The site on the twitching motility protein PilT from Aurantimonadaceae posed a mixed chemical problem. Its helices and loops set leucines and alanines among charged side chains and exposed backbone, so a binder had to cover greasy surface without leaving polar groups buried and unpaired. The binder was a nanobody, numbered here sequentially along its chain, as is the target.

Target sequence: MTGYLLDTNIVSTLRRPDRIAPDILKRLHALPGDASFVSVMTIMEIEQGILLCQRRDPKQSDILREWFTAYRNALRPGLVLPITEDVAMACAAISIPNPRPRNDALIGATALVHDLTLVTRNVADFASIAGCRILDPWAA

Starting nanobody: EVQLQASGGGLVQAGGSLRLSCAASRSFLFLTNDGWYRQAPGKQRELVASIDGLGKTKYPDSVKGRFAISRDNAENTVYLQMNSLKPEDTAVYYCNTKLGYAGNFWGQGTQVTVSS

A model of the two together, with the target as the first chain:
């Protein structure tokens, strides 16, 4: 079974399917919901963004919070992948000799450890990770 | 290629209860809007319960307080709990799942018959 890891930007895009071009929406819809995982790092990044938004625009933050609560409740058990010892070891290995932004490294390491295809619009951020399969729904 | 399988219908005496289930053949990346509709012989199909992507529910006055919609994302299933059933609730019940632009899917229906 082919499994996917959605990066943070992809998950954020799911909030407004009405803003996604129809051909791209079709490609995203084809991804299996029961085999499309997210890293706990993505949960953290979205939560942080909502908290930062609350300081600048509380009304928008409330909208984002309502969506994020519903999204998290819709995720089946097991689709949020933790940072395990194996993920940490892989993260270190892919960060040598050239350091990487840590959140991206942890996400890429998660994809490697679980043999998942990383779904992202930011191909350049992950392209140098040996063995990391990447899918950009916008490139196709 | 989404299939919705509705089940749980049957014959029940007035005042009784039934629980309908609508199982989807796959899970979805996007939040869904789900609903139950019914159609009695000679009448138009009418909405009896909806639950949106954020979990907000709506009911027409004819069933409010007696019917409750819920969604179990782990099982890909939407439920309709029907209490205090009346003969006028007799109908074929259909479930529906909407994915905004991406799709609008209907189950085949399950018969509910309420005897007086």
């Amino acid at each position: 079974m082919t499994g996917y890891l959605l990066d943070t930007n992809i998950v954020s895009t799911l909030r407004r399917p009405d803003r996604i071009a129809p051909d791209i929406l079709k490609r995203l819809h084809a991804l299996p919901g029961d085999a499309s995982f997210v890293s706990v790092m993505t949960i953290m990044e979205i939560e942080q963004g909502i908290l930062l938004c609350q300081r600048r625009d509380p009304k928008q933050s409330d909208i984002l919070r309502e969506w994020f609560t519903a999204y998290r409740n819709a995720l089946r058990p097991g689709l949020v992948l933790p940072i395990t010892e194996d993920v940490a070891m892989a993260c270190a290995a892919i960060s040598i000799p050239n350091p990487r932004p840590r959140n991206d490294a942890l996400i890429g390491a998660t994809a490697l450890v679980h043999d998942l295809t990383l779904v992202t619009r930011n191909v350049a951020d992950f392209a140098s990770i040996a063995g990391c399969r990447i899918l950009d729904p916008w490139a196709a | 290629e989404v299939q919705l399988q509705a089940s749980g219908g049957g014959l029940v005496q007035a005042g009784g209860s039934l629980r309908l289930s609508c199982a989807a053949s796959r899970s979805f990346l996007f939040l869904t809007n789900d609903g139950w509709y019914r159609q009695a012989p000679g009448k138009q199909r009418e909405l009896v319960a909806s639950i949106d992507g954020l979990g907000k529910t709506k009911y027409p006055d004819s069933v409010k307080g007696r019917f409750a919609i819920s969604r179990d994302n782990a099982e890909n299933t939407v439920y309709l709990q029907m209490n205090s059933l009346k003969p006028e609730d007799t109908a074929v019940y259909y479930c529906n799942t909407k994915l905004g632009y991406a799709g609008n899917f209907w189950g085949q229906g399950t018969q509910v018959t309420v005897s007086s």

All structures and binding outcomes were computational estimates, and none was measured. In each round a script made substitutions in the reference, the best design up to that point, and the variant was compared with it. The starting nanobody, which met the target mainly through its CDR1, CDR2 and CDR3 loops, was the first reference.

## Round 1

Leu29 to Ile in CDR1 and Tyr101 to Lys in CDR3 were together predicted to be helpful, and both were kept. Ile29 touched the same hydrophobic cluster as the leucine: target Leu6, Leu14, Leu28 and Leu31. Lys101 only grazed target Leu25, where the tyrosine had rested. Binder Ser27 gained a backbone-to-backbone hydrogen bond with target Gly33, so CDR1 may have seated better, though neither substitution could be credited alone.

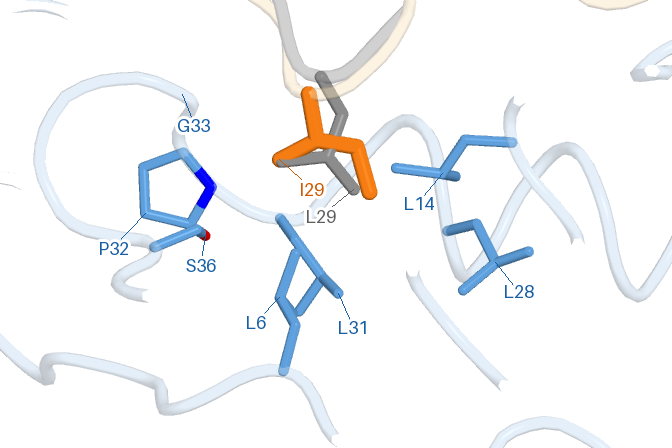
Leu29 to Ile near target Leu6, Leu14, Leu28 and Leu31, with the old side chain gray, the new one orange and target residues blue. Each close-up shows one of several predicted models, with close polar atoms joined by dashes; the text counts only contacts that most of the models share.

## Round 2

With Phe28 to Arg and Leu31 to Ala, both in CDR1, predicted affinity fell, and the reference stood. Arg28 still lay against target His29, but Ala31 lost the leucine's hold on target Ala70 and Tyr71, probably because a methyl group could not reach them. Binder Phe30 also left target Ile20 and Leu28.

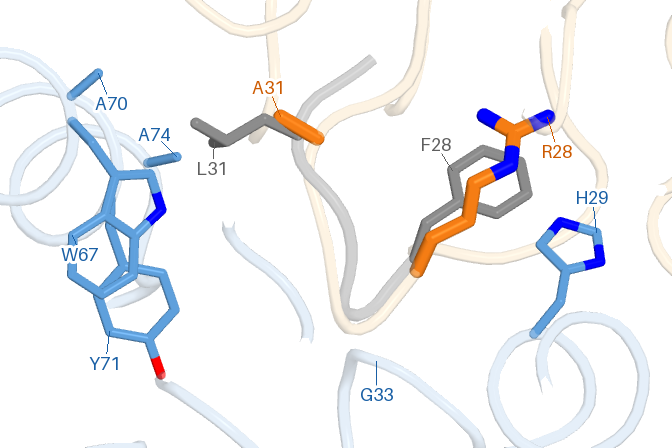
Phe28 to Arg and Leu31 to Ala, with target His29, Ala70 and Tyr71.

## Round 3

A variant with Ser27 to Leu, Phe28 to Met and Leu31 to Ile in CDR1 was predicted to bind far worse and was dropped. Leu27 reached target Arg76 but lacked the serine's hydrogen bond to the backbone of target Asp34. Met28 and Ile31 kept their predecessors' partners. The missing hydroxyl may have mattered, but the contacts only partly explained so large a fall.

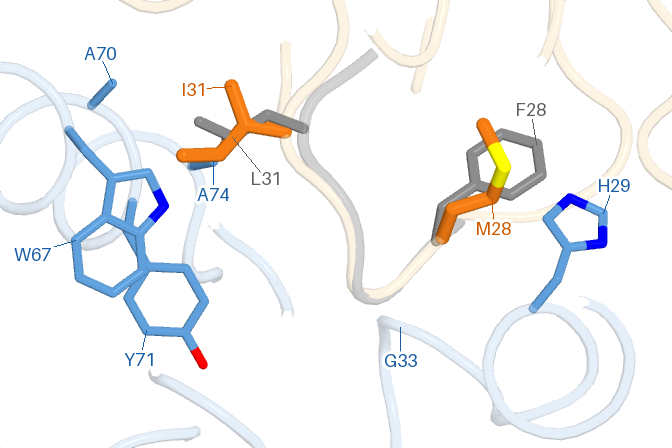
Leu31 to Ile and Phe28 to Met, with target His29, Ala70 and Tyr71.

## Round 4

Arg26 to Ser and Leu31 to Ser in CDR1 were predicted to be very harmful, and neither was kept. The variant could not be placed reliably on the target, leaving no new contacts to read. The arginine had hydrogen-bonded to the backbone of target His29 and Leu31, while the leucine had covered target Ala70 and Tyr71. Serine was probably too short for either job.

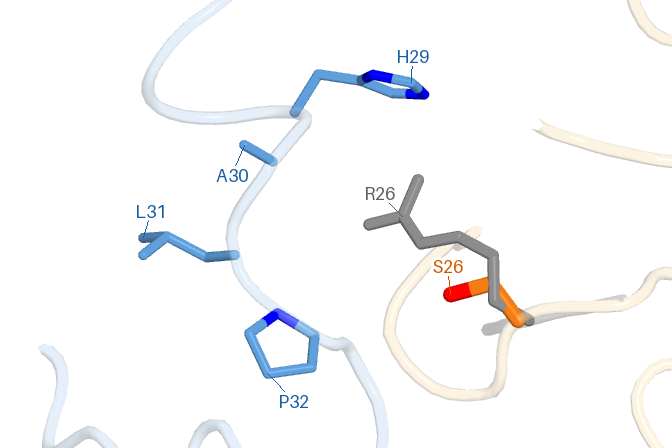
Arg26 to Ser near target His29 and Leu31, with the variant laid onto the earlier design's pose.

## Round 5

After Gly53 to Phe in CDR2, with Leu99 to Thr and Gly100 to Ser in CDR3, predicted affinity rose, and this became the reference. Phe53 settled on target Ala70, which the glycine had hardly reached. Thr99 stayed against target His29 and added a hydrogen bond to it, Ser100 met target Pro17, and the backbone of binder Lys101 bonded to target Asp18. These gains apparently outweighed losses that included the salt bridge from binder Lys56 to target Glu66.

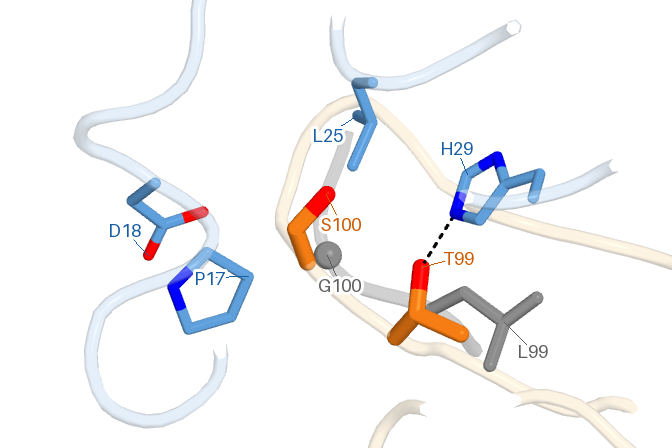
Leu99 to Thr and Gly100 to Ser, with target Pro17, Asp18 and His29.

## Round 6

Leu31 to Asn in CDR1, Leu54 to Asn in CDR2 and Ser100 to Gly in CDR3 gave much lower predicted affinity and were set aside. Asn31 merely brushed target Ala70 and Ala74, a polar amide facing methyl groups. Asn54 remained on target Glu66, while Gly100 gave up target Pro17. Binder Phe30 lost target Pro17, Ile20 and Leu28, suggesting a wider loosening of CDR1.

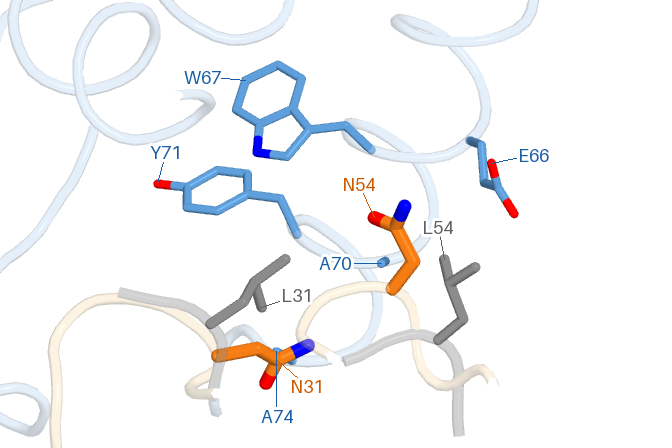
Leu31 to Asn and Leu54 to Asn, with target Glu66, Ala70, Tyr71 and Ala74.

## Round 7

Pairing Leu31 to Thr with Ser100 to Gly was predicted to be very harmful, so the reference was unchanged. The shorter Thr31 held target Tyr71 but not Ala70. Gly100 only skimmed target Pro17, and binder Lys101 lost its backbone bond to target Asp18. Both loops shed contacts, and either could have been responsible.

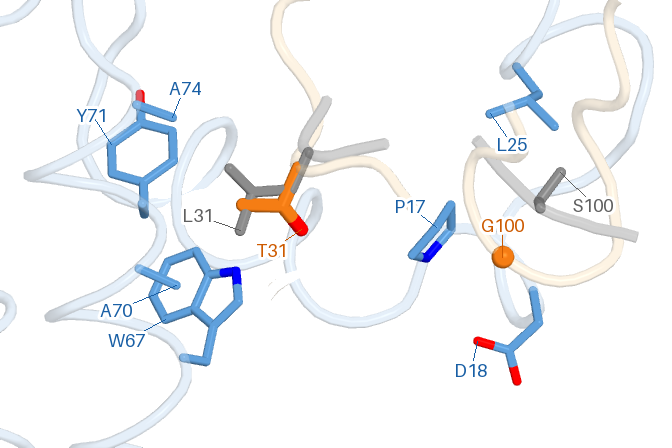
Leu31 to Thr and Ser100 to Gly, with target Pro17, Asp18, Ala70 and Tyr71.

## Round 8

With Ile29 to Phe and Phe53 to Met, the nanobody was predicted to bind much worse, and both were discarded. Phe29 kept the target's leucine cluster and also reached its Ser36, whereas Met53 mostly withdrew from target Ala70. The ring may have crowded a space suited to leucine or isoleucine, although the contacts showed no clear cause.

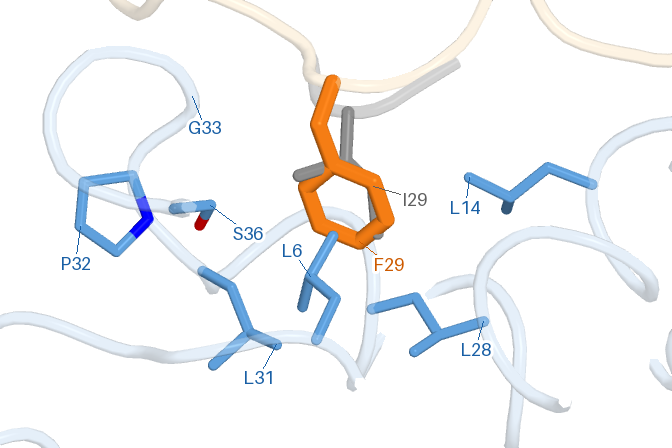
Ile29 to Phe among target Leu6, Leu14, Leu28, Leu31 and Ser36.

## Round 9

Ile29 to Leu and Phe30 to Ile in CDR1 were predicted to be harmless but no advance, and the reference stayed. Leu29 touched only target Leu6 and Leu31. Ile30 retained target Leu14 and Pro17 but lost Ile20, Leu25, Leu28 and His29, all reached by the phenylalanine. Binder Ser27 and Ser100 gained contacts, but why so much lost packing was tolerated remained unclear.

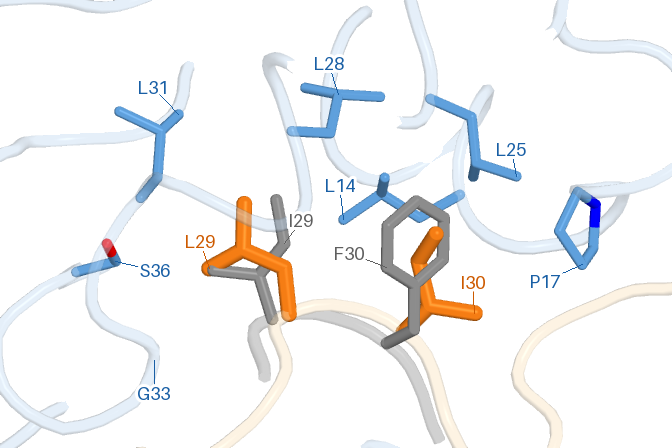
Ile29 to Leu and Phe30 to Ile, with target Leu14, Pro17, Leu25, Leu28 and Leu31.

## Round 10

Predicted affinity was about the same after Gly103 to Ala and Phe105 to Trp in CDR3, and neither was adopted. Like the glycine, Ala103 scarcely touched target Leu25 and His29. Trp105 rested on target His29 as the phenylalanine had, so the added bulk seemingly found nothing new to cover.

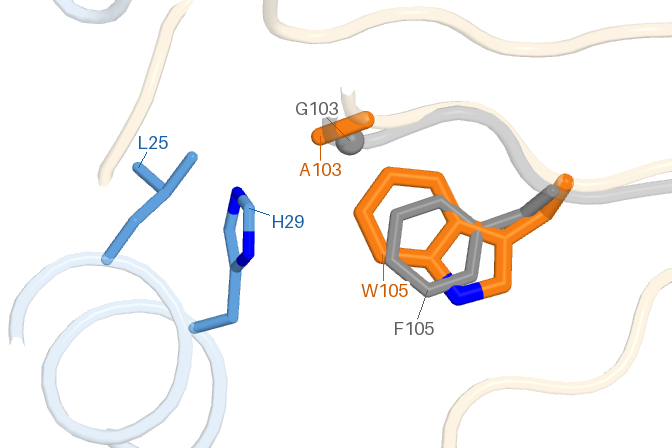
Gly103 to Ala and Phe105 to Trp, with target Leu25 and His29.

## Round 11

Combining Phe30 to Ile, Leu54 to Phe and Gly103 to Leu made predicted affinity fall steeply, and the reference held. Ile30 again reached only target Leu14 and Pro17. Phe54 stayed on target Glu66, and Leu103 gained packing on target Leu25 and His29. Since Ile30 had been tolerated in round 9, the accompanying substitutions probably mattered, though their contacts did not show how.

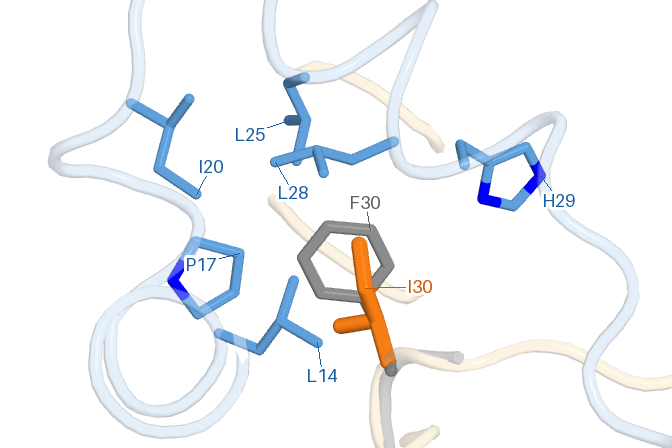
Phe30 to Ile, with target Leu14, Pro17, Ile20, Leu25, Leu28 and His29.

## Round 12

The variant with Thr99 to Ile and Gly103 to Tyr in CDR3 was predicted to bind better and became the reference. Ile99 traded the threonine's hydrogen bond and packing at target His29 for nonpolar contact with target Pro17. Tyr103 covered target Leu25 and His29, plausibly a good surface for a flat ring. Binder Arg26 gained a hydrogen bond to target His29 and binder Lys56 regained its salt bridge, while binder Phe53 left target Ala70. The credit belonged to the pair.

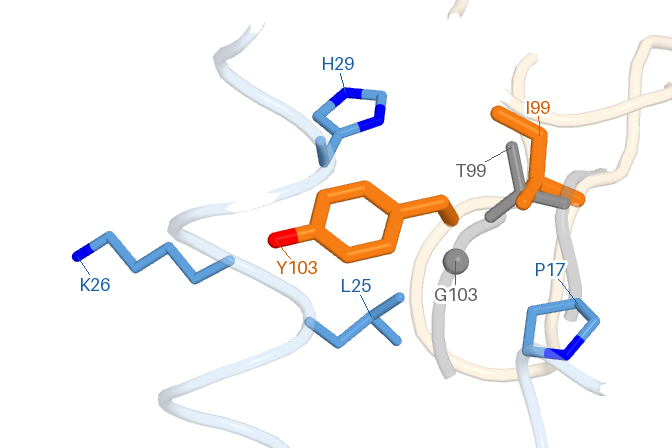
Thr99 to Ile and Gly103 to Tyr, with target Pro17, Leu25 and His29.

## Round 13

Phe30 to Leu and Leu31 to Val left predicted affinity far lower and were not carried forward. Leu30 touched target Leu14 and Trp67 and made a backbone hydrogen bond to target His29, but abandoned the rest of the ring's patch. Val31 had no lasting contact, having lost target Ala70 and Tyr71. Shrinking both neighbours probably left CDR1 poorly anchored.

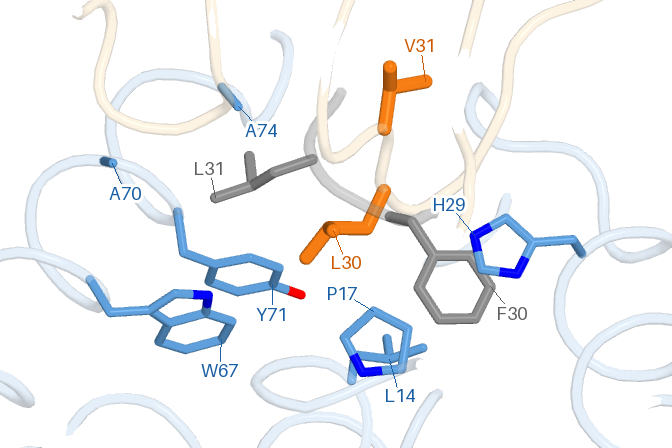
Phe30 to Leu and Leu31 to Val, with target Leu14, His29, Trp67, Ala70 and Tyr71.

## Round 14

Together, Phe30 to Leu and Tyr103 to Trp were predicted to be very harmful and were rejected. Leu30 kept target Leu14, Pro17 and Leu25 but lost Ile20, Leu28 and His29. Trp103 added target Lys26 to the tyrosine's partners, while binder Ile99 left target Pro17. Extra contact at the rim evidently did not compensate, though either substitution could have contributed to the fall.

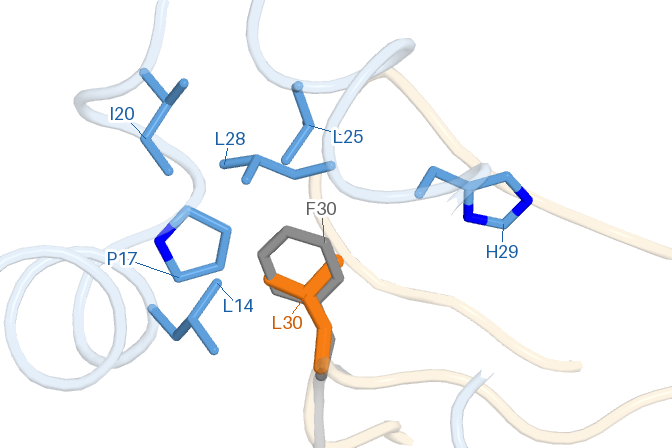
Phe30 to Leu, with target Leu14, Pro17, Ile20, Leu25, Leu28 and His29.

## Round 15

With Phe28 to Ile and Leu31 to Val, predicted affinity fell sharply, and the reference remained. Ile28 still met target His29, but Val31 again lost target Ala70 and Tyr71. Hydrogen bonds to the target backbone also disappeared, from binder Arg26 to Leu31 and from binder Ser27 to Gly33 and Asp34, suggesting that the loop had shifted.

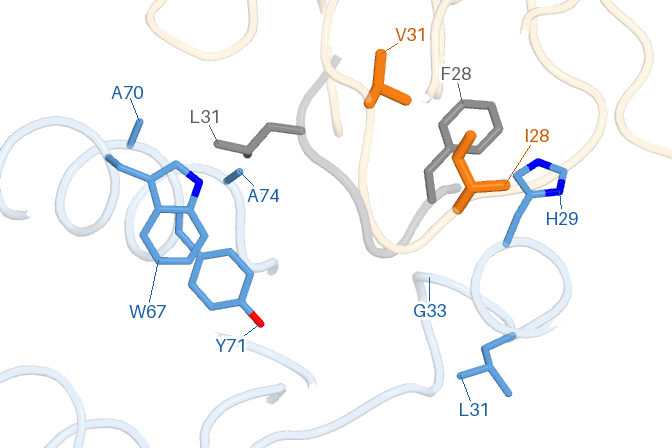
Phe28 to Ile and Leu31 to Val, with target His29, Gly33, Ala70 and Tyr71.

## Round 16

A design bearing Phe28 to Ile, Leu54 to Phe and Ser100 to Lys was predicted to bind far worse and was not retained. Ile28 stayed on target His29. Phe54 added target Ala70, but the neighbouring salt bridge to target Glu66 broke. Where the serine had lightly touched target Pro17, Asp18 and Leu25, Lys100 put a positive charge near target Arg16. Repulsion may explain why binder Lys101 lost its backbone bond to target Asp18.

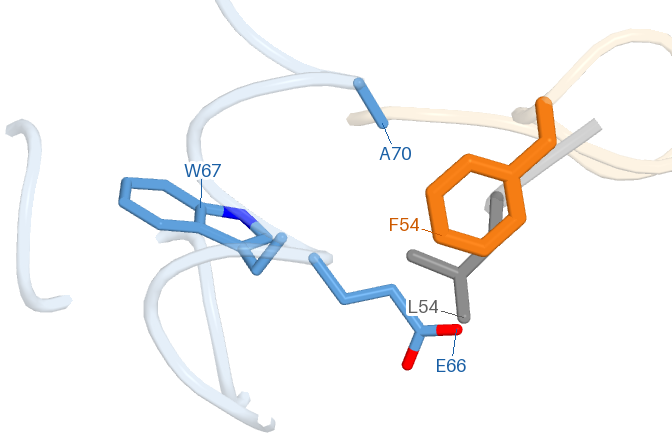
Leu54 to Phe, with target Glu66, Trp67 and Ala70.

## What the target wanted

The best design was that of round 12, predicted to bind far better than the start and with a confidently modelled interface. It carried the substitutions Ile29, Phe53, Ile99, Ser100, Lys101 and Tyr103.

Final nanobody: EVQLQASGGGLVQAGGSLRLSCAASRSFIFLTNDGWYRQAPGKQRELVASIDFLGKTKYPDSVKGRFAISRDNAENTVYLQMNSLKPEDTAVYYCNTKISKAYNFWGQGTQVTVSS

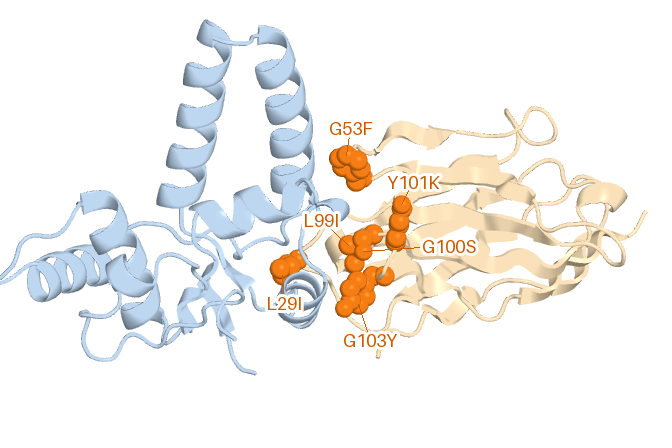
The whole final complex, with the target pale blue, the binder pale orange and side chains that differ from the start as orange spheres.

The predictions favored an interface carried by CDR1. Binder Arg26 and Ser27 supplied hydrogen bonds to the target backbone, and Phe28 lay on target His29. Position 29 suited a branched aliphatic side chain in the leucine cluster. Phenylalanine at 30 gave the broadest hydrophobic coverage, although isoleucine was tolerated once. Binder Leu31 spanned target Ala70 and Tyr71, and every variant replacing it fared worse, though always alongside other changes.

Around this core, the predictions favored nonpolar Ile99 on target Pro17, aromatic Tyr103 and Phe105 around target His29, and Leu54 and positively charged Lys56 at target Glu66. They argued against shorter or polar side chains at binder position 31 and, more tentatively, against replacing Phe28, removing the hydrogen-bond donors at 26 and 27, putting phenylalanine at 29 or 54, leucine at 30, or a positive charge at 100 beside target Arg16.